# Side-chain swaps in a minibinder against a Bartonella type IV secretion system protein

The starting design was a 76-residue minibinder that rested its first and third helices against a type IV secretion system protein from an unclassified Bartonella.

Target: MRNWLIGARTVYVDMRAEQDLINQTYSMTLPQSPAYRMLVEYHQQNDPYSRSANETVEVQVNAVIAISDDTWQIEWTETTRARTGAVNETKLWQATATVILATPKTEQQMMSNPIGLFVKQFAWTPRL

Starting binder: SLKKLMLEIIILLRKIIKEIIKSGASEKEIEEIIKEVKKKLYEAAKGKSEKFSKFVDKALDQFEDQVEFIIEARKQ

A model of the two together, with the target as the first chain:
């Protein structure tokens, strides 16, 4: 779960490292699910490759709460920095995510998501 | 086969995660479990292909991530 969130929200200056984070998050997002559609829309509106030209975003997970067997609440801080290293913003966030376990069936799935943990639904919002 | 060995490792890691959840193992006990799992999987990867070694690295990364997630949830 932490790695899914970090990959979705982190912005690195290194394009290859950023691509690896994005790929990790999508490999843990259930295809044809509400989570997959929301994540695609989020990244279309907040393209991390365009953002990395001007800023970085560092994610620090602050709290994890088990709501149920398959639903988690996560709270984290995002620190947005200019390319100069100056902090532009520090923002608190929270999310609720619902997950499933699905055994990988292909070698490619075993290589990318061996545990077979997938996010099928999530919602995130800034905290005040 | 290599695919069969990979699947056996996946099943083992999932079982260990479930046992950690069920048992209520302490943070110290969990750290020892992680150490033993890493030792076994790296030993199993010795002399294997680069592909299998990358699989072991990824599987251990996910395993540690999920176990650390459980530890964090218990602190709440």
């Amino acid at each position: 779960m932490r790695n899914w969130l970090i990959g979705a929200r982190t912005v690195y200056v290194d394009m290859r490292a950023e691509q690896d984070l994005i790929n990790q998050t999508y490999s843990m997002t259930l295809p044809q699910s509400p989570a997959y559609r929301m994540l695609v829309e989020y990244h279309q509106q907040n393209d991390p490759y365009s953002r990395s030209a001007n800023e970085t975003v560092e994610v620090q997970v602050n709290a994890v709460i088990a709501i149920s067997d398959d639903t988690w609440q996560i709270e984290w801080t995002e620190t947005t920095r200019a390319r100069t290293g100056a902090v532009n913003e520090t923002k608190l966030w929270q999310a609720t995510a619902t997950v499933i376990l699905a055994t990988p069936k292909t070698e490619q799935q075993m290589m990318s998501n061996p545990i077979g943990l997938f996010v099928k639904q999530f919602a995130w919002t800034p905290r005040l | 086969s290599l695919k069969k060995l990979m699947l056996e490792i996946i099943i083992l890691l999932r079982k260990i995660i479930k046992e950690i959840i069920k048992s209520g193992a302490s943070e110290k006990e969990i750290e020892e479990i992680i150490k033993e799992v890493k030792k076994k999987l790296y030993e199993a990867a010795k002399g294997k292909s680069e592909k299998f070694s990358k699989f072991v690295d990824k599987a251990l990364d996910q395993f540690e991530d999920q176990v650390e997630f459980i530890i964090e949830a218990r602190k709440q």

The binder's Met6, Leu7, Ile10, Leu13 and Phe55 covered a mostly nonpolar stretch of the target running from Met110 to Ile115. Farther along helix 3, Phe69 reached the target's strands around Val64, Trp72 and Ile74.

All structures and binding effects described here were computed, and none was measured. Swapped residues always belong to the binder.

## Trial 1: Positions 6 and 63

Tyrosines went in place of Met6, which lay against the target's Met110 and Met111, and Phe63, which grazed its Ile115. The result was a large predicted loss. No reliable pose emerged, and neither swap could be blamed individually.

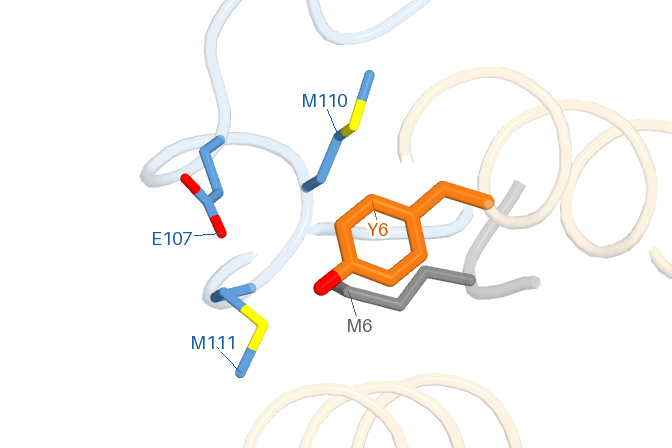
Tyrosine (orange) in place of Met6 (gray), with the target's Glu107, Met110 and Met111 (blue). These views use one predicted model apiece and draw its polar contacts as dashes; the discussion ignores those that don't recur across predictions.

## Trial 2: Position 62

Serine went in place of Gln62, which lay along the target's Asn113, Pro114 and Ile115 and hydrogen-bonded to Asn113 and the Ile115 backbone. The calculation disfavored it. Serine kept only the packing on Ile115, probably being too short to span this loop.

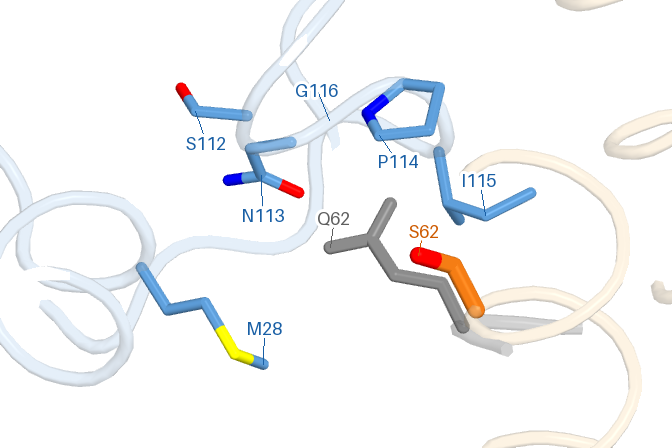
Serine in place of Gln62, with the target's Asn113, Pro114 and Ile115.

## Trial 3: Position 69

Tyrosine was tried in place of Phe69, whose ring contacted the target's Met1, Val64, Trp72 and Ile74. The variant ranked lower. Tyrosine hydrogen-bonded to the target backbone at Ser68 and Asp69 but retained only Trp72 among the old partners. Accommodating the hydroxyl apparently cost more nonpolar contact than those bonds repaid.

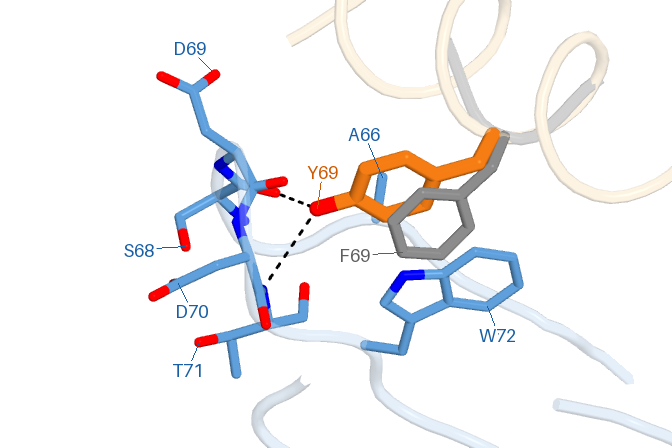
Tyrosine in place of Phe69 near the target's Ser68, Asp69 and Trp72, with the old binder laid onto the new pose.

## Trial 4: Positions 13 and 72

Tyrosines were put in place of Leu13, which touched the target's Ile115, and Glu72, which touched its Val64. This pair was expected to reduce affinity sharply. The model found no dependable pose; either ring might have crowded the interface.

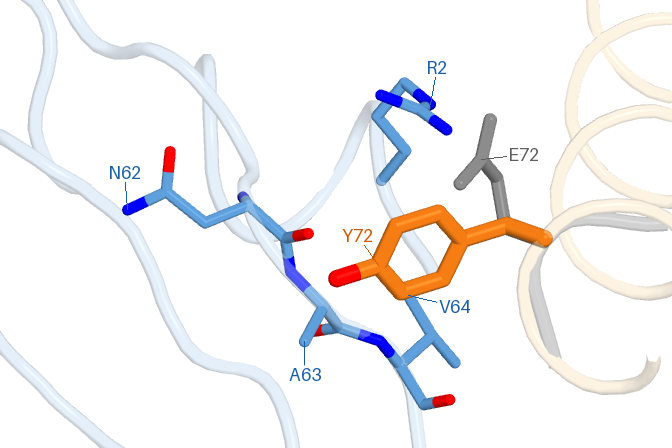
Tyrosine in place of Glu72, laid onto the earlier pose beside the target's Arg2 and Val64.

## Trial 5: Positions 3 and 62

This trial combined isoleucine in place of Lys3 with methionine in place of Gln62. Lys3 had touched the target's Met110 and hydrogen-bonded to its Lys105 backbone, while Gln62 held the Asn113 to Ile115 loop. Together they were predicted to be neutral. Ile3 contacted the target's Glu107 and Met110, and Met62 covered the loop while also reaching Met28. Added packing may have offset the lost hydrogen bonds.

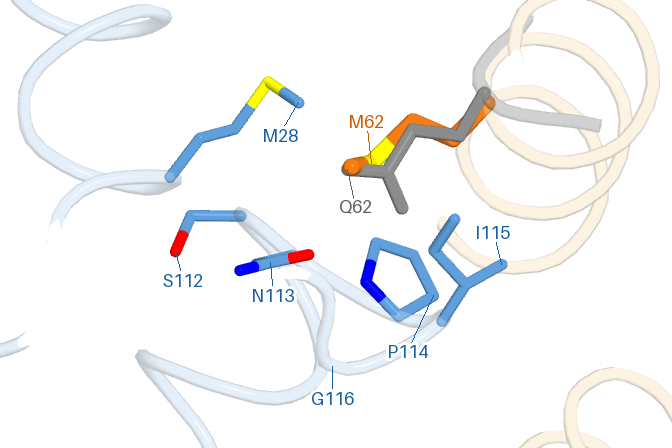
Methionine in place of Gln62, with the target's Met28, Asn113, Pro114 and Ile115.

## Trial 6: Positions 10 and 68

Leucine went in place of Ile10, which nestled among the target's Pro104, Met110 and Pro114, and glutamine in place of Glu68, which brushed its Arg2. A predicted loss followed. Leu10 traded Met110 for Ile115, and the binder's Lys3 also left Met110. Poorer coverage of that methionine could explain it, as could removing a negative charge near Arg2.

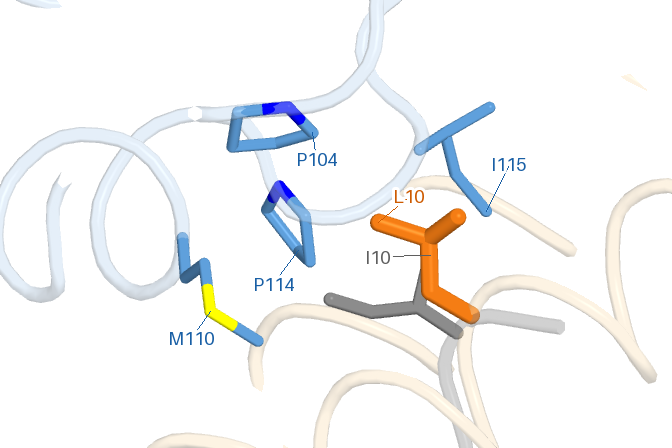
Leucine in place of Ile10, with the target's Pro104, Met110, Pro114 and Ile115.

## Trial 7: Position 62

Tryptophan was tried in place of Gln62, the hydrogen-bonding partner of the target's Asn113 and Ile115. The calculation strongly disfavored it and gave no trustworthy pose. Considered alongside serine and methionine, this suggested a site suited to a long, flexible chain, with little room for a rigid double ring.

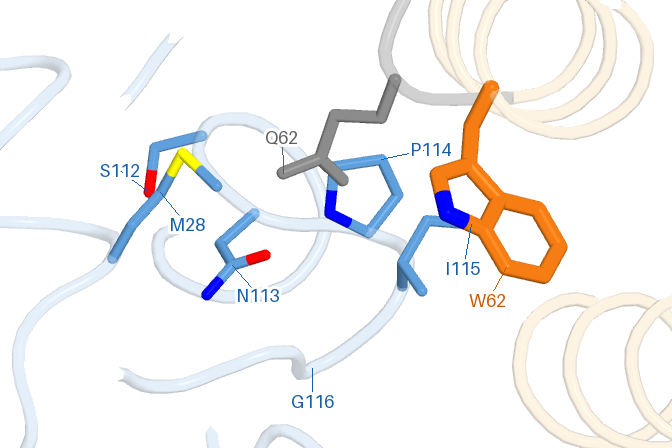
Tryptophan in place of Gln62, with the target's Met28, Asn113, Pro114 and Ile115.

## Trial 8: Position 58

Leucine went in place of Lys58, which leaned on the target's Pro114. The swap was predicted to be deleterious. The pose became uncertain, leaving no contacts to explain the loss.

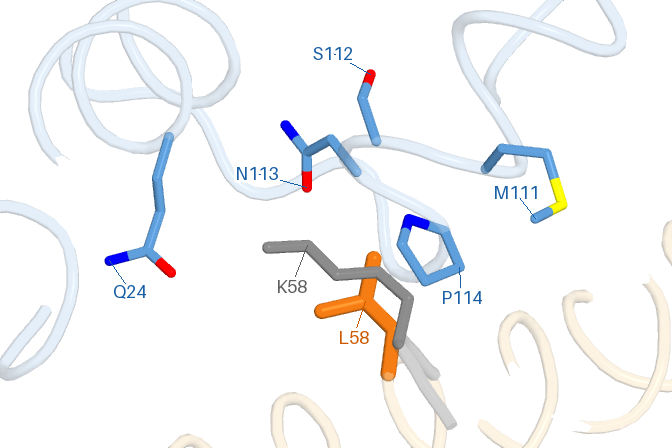
Leucine in place of Lys58, with the target's Gln24, Asn113 and Pro114.

## Trial 9: Position 74

Lysine was put in place of Arg74, which had no lasting contact with the target. The variant ranked higher and became the current lead. Lys74 made no steady contact either, although the binder's Gln66 gained a hydrogen bond to the backbone of the target's Met1. Any benefit was presumably indirect.

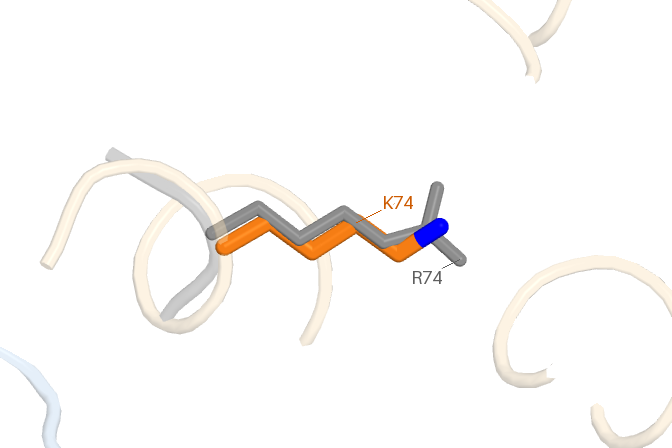
Lysine in place of Arg74, with no target residue close enough to draw.

## Trial 10: Position 66

Glutamate went in place of Gln66, which hydrogen-bonded to the target's Met1 backbone. This was expected to reduce affinity relative to the current lead. Glu66 kept that bond and touched the target's Leu117, but the binder's Arg14 lost its bonds to the target backbone at Ala102 and Ile115. The cost may have come from that rearrangement more than from the charge itself.

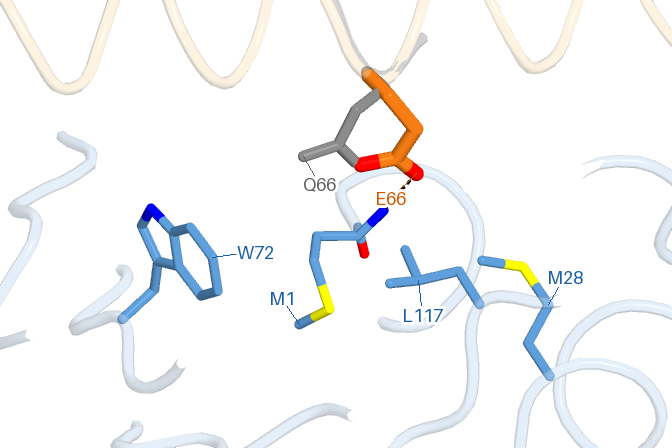
Glutamate in place of Gln66, with the target's Met1, Trp72 and Leu117.

## Trial 11: Position 73

Glycine was tried in place of Ala73, whose methyl group touched the target's Val64 and Trp72. The swap brought a predicted gain and joined Lys74 in the current lead.

Gly73 formed a backbone-to-backbone hydrogen bond with the target's Ala66. The binder's Met6, Ile17 and Lys18 picked up the target's Met111, Ile115 and Leu101, respectively, although Arg14 and Asp65 lost hydrogen bonds to the target backbone. Glycine usually destabilizes helices, but this near the terminus, dropping the methyl probably allowed a closer approach at little cost.

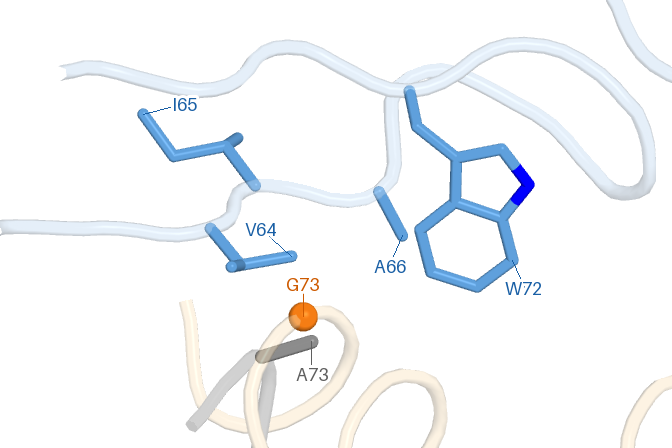
Glycine in place of Ala73, with the target's Val64, Ala66 and Trp72.

## Trial 12: Position 21

Histidine went in place of Ile21, which rested on the target's Asp69. The variant ranked far lower. His21 scarcely reached Asp69, and the binder's Arg14, Ile17 and Lys18 lost their packing on the target's Leu101 or Ile115. Arg14 regained its backbone bonds, but these evidently did not compensate for the apparent displacement of helix 1.

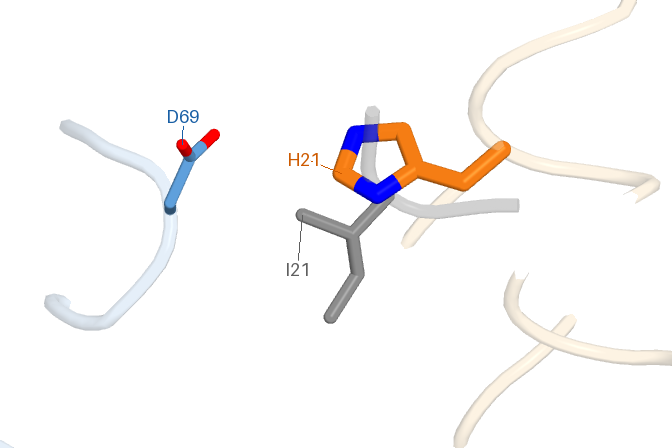
Histidine in place of Ile21, with the target's Asp69.

## Trial 13: Position 22

Arginine was put in place of Lys22, which had no regular partner on the target. The predicted effect was neutral, and the current lead stood. Arg22 also stayed clear, consistent with conserving a charge outside the interface.

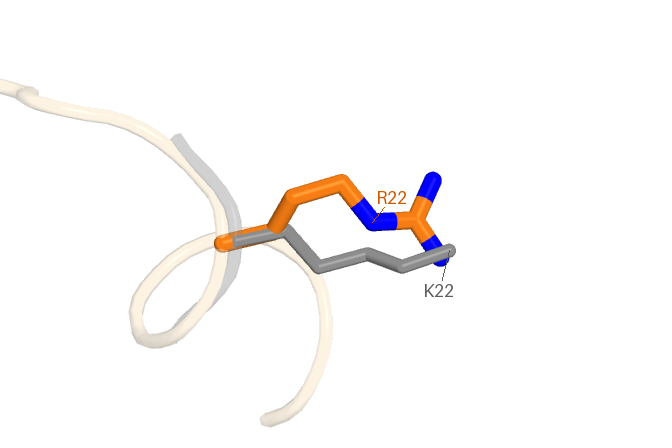
Arginine in place of Lys22, with no target residue close enough to draw.

## Trial 14: Position 21

Arginine went in place of Ile21, the neighbor of the target's Asp69. It was predicted to be strongly deleterious. Arg21 formed a salt bridge with Asp69, yet the same helix 1 packing on the target's Leu101 and Ile115 disappeared as with histidine. The compact, nonpolar isoleucine likely helped seat the helix, which mattered more than pairing charges.

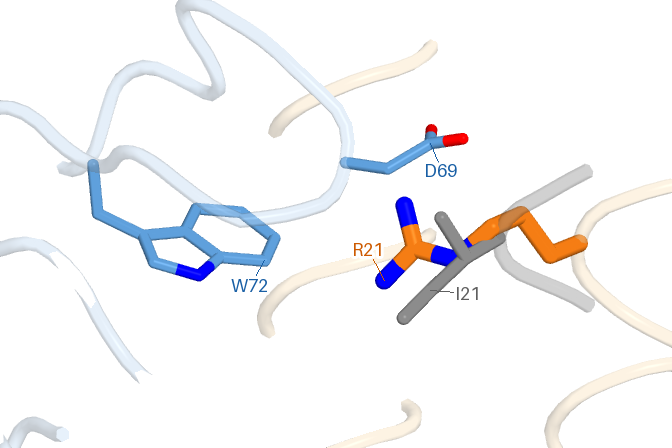
Arginine in place of Ile21, with the target's Asp69 and Trp72.

## Trial 15: Position 66

Glutamate was tried again in place of Gln66, which now touched the target's Ile115 as well as bonding to its Met1. The ranking was essentially unchanged, so glutamine stayed. Glu66 kept the bond and shifted to the target's Leu117, while the binder's Phe63 took up Ile115. The Arg14 bonds lost in trial 10 were already absent, which may explain the different outcome.

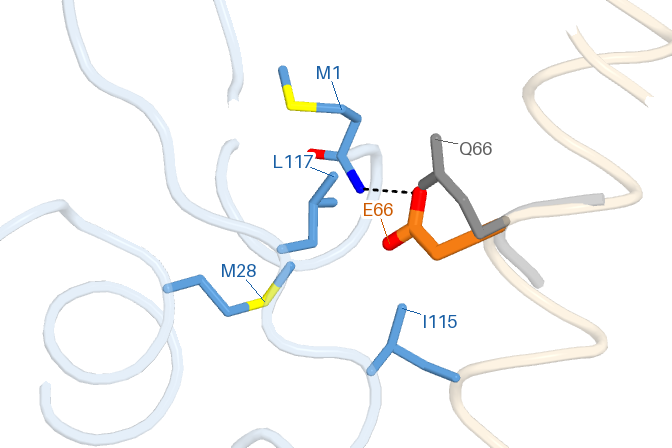
Glutamate in place of Gln66, with the target's Met1, Ile115 and Leu117.

## Trial 16: Positions 14 and 62

This trial paired glutamine in place of Arg14 with methionine in place of Gln62. Arg14 had touched the target's Leu101 and hydrogen-bonded to its Thr103; Gln62 still bonded to Asn113 and Ile115. The pair was expected to enhance affinity, and both swaps entered the current lead.

Gln14 contacted the target's Leu101 and Ile115 and hydrogen-bonded to the backbone at Ala102 and Ile115. Met62 again covered the loop and reached Met28. The shorter amide seemed to permit backbone bonding and helix 1 packing together, but neither swap was tested alone, so the credit belonged to the pair.

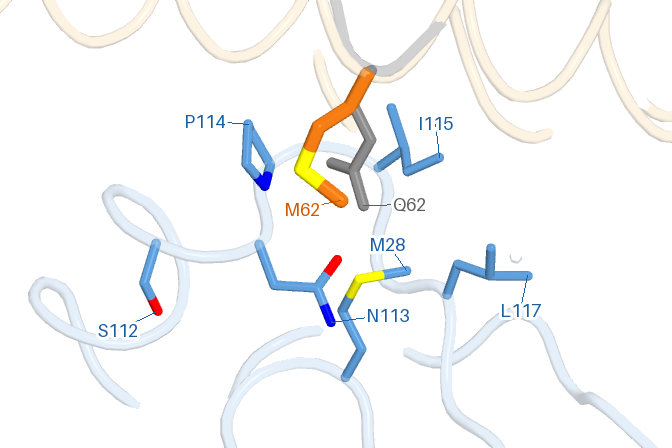
Methionine in place of Gln62, with the target's Met28, Asn113, Pro114 and Ile115.

## Trial 17: Position 9

Valine went in place of Ile9, which had no persistent target contact. The calculation was indifferent, and the swap was not kept. Val9 likewise stayed off the target, so the lost carbon probably mattered little.

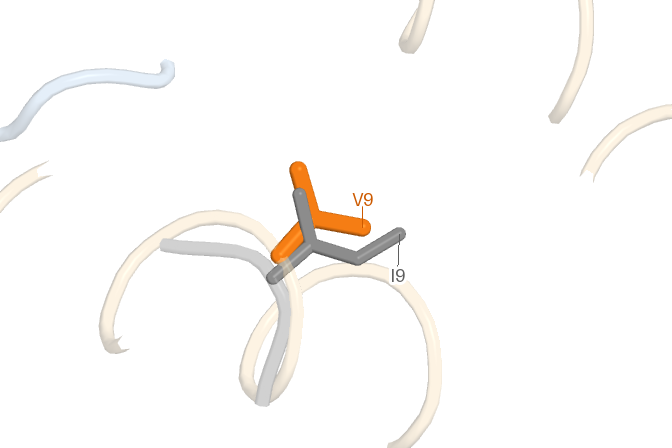
Valine in place of Ile9, with no target residue close enough to draw.

## Trial 18: Positions 7 and 18

Alanine went in place of Leu7, which touched the target's Met110, and arginine in place of Lys18, which touched its Leu101. The variant ranked level with the current lead and was set aside. Ala7 nearly lost Met110, while Arg18 kept Leu101 and added a hydrogen bond to its backbone. These effects may have canceled, or both may have been small.

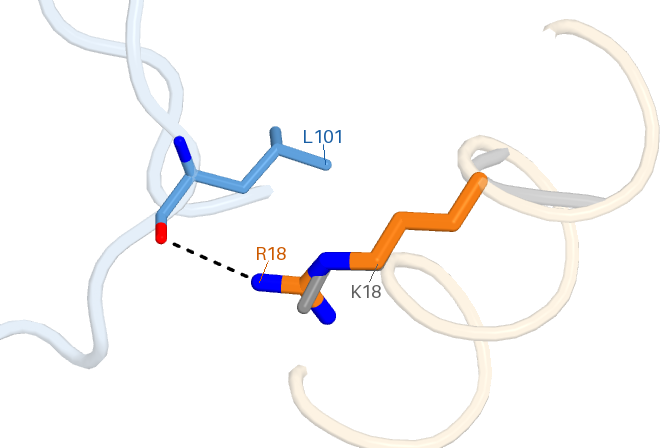
Arginine in place of Lys18, with the target's Leu101.

## Trial 19: Positions 24 and 76

Proline went in place of Gly24, a loop residue without steady target contact, and asparagine in place of Gln76, which touched the target's Ile65. Neither gain nor loss was predicted, and the current lead remained. Pro24 stayed off the target, and Asn76 traded its packing for a hydrogen bond to the target's Val64 backbone, plausibly an even exchange.

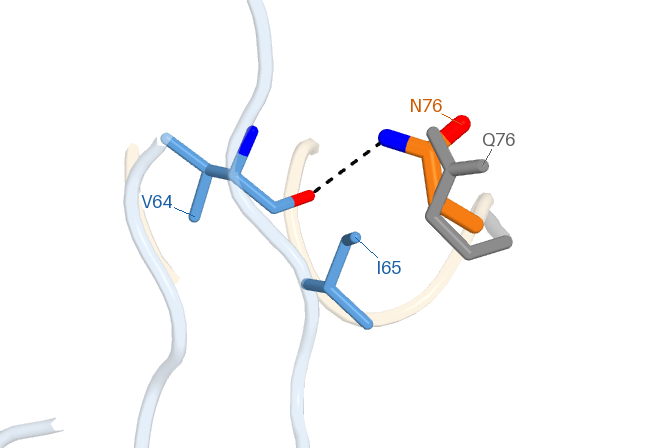
Asparagine in place of Gln76, with the target's Val64 and Ile65.

## The final design and what the target wants

The best design came from trial 16, carrying Gln14, Met62, Gly73 and Lys74. It ranked far higher than the start, with a confidently modelled interface.

Final binder: SLKKLMLEIIILLQKIIKEIIKSGASEKEIEEIIKEVKKKLYEAAKGKSEKFSKFVDKALDMFEDQVEFIIEGKKQ

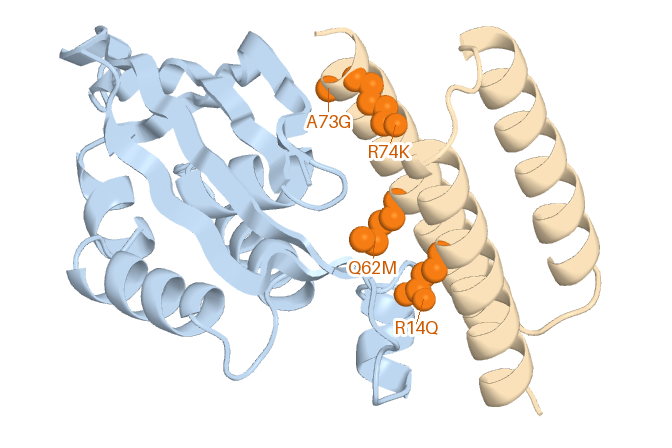
The final complex, with the target pale blue, the binder pale orange and the side chains that differ from the start as orange spheres.

The predictions favored nonpolar coverage of the target's Met110, Met111, Pro114 and Ile115, supplied by the binder's Met6, Ile10, Leu13, Ile17 and Phe55, with Lys58 retained beside Pro114. Position 62 suited a long, unbranched side chain, and methionine there did best together with Gln14, whose amide bonded to the target backbone. Toward the other end, the calculation preferred phenylalanine at 69 against the target's strands, glycine at 73 for a close backbone approach, and isoleucine at 21. Lysine was favored at 74, for reasons the contacts left unclear.

The predictions argued against serine or tryptophan at 62, leucine at 58, and the paired tyrosines at 6 and 63 or at 13 and 72. They also disfavored buying polar contacts at the expense of packing, as with a hydroxyl at 69 or a salt bridge from 21 to the target's Asp69.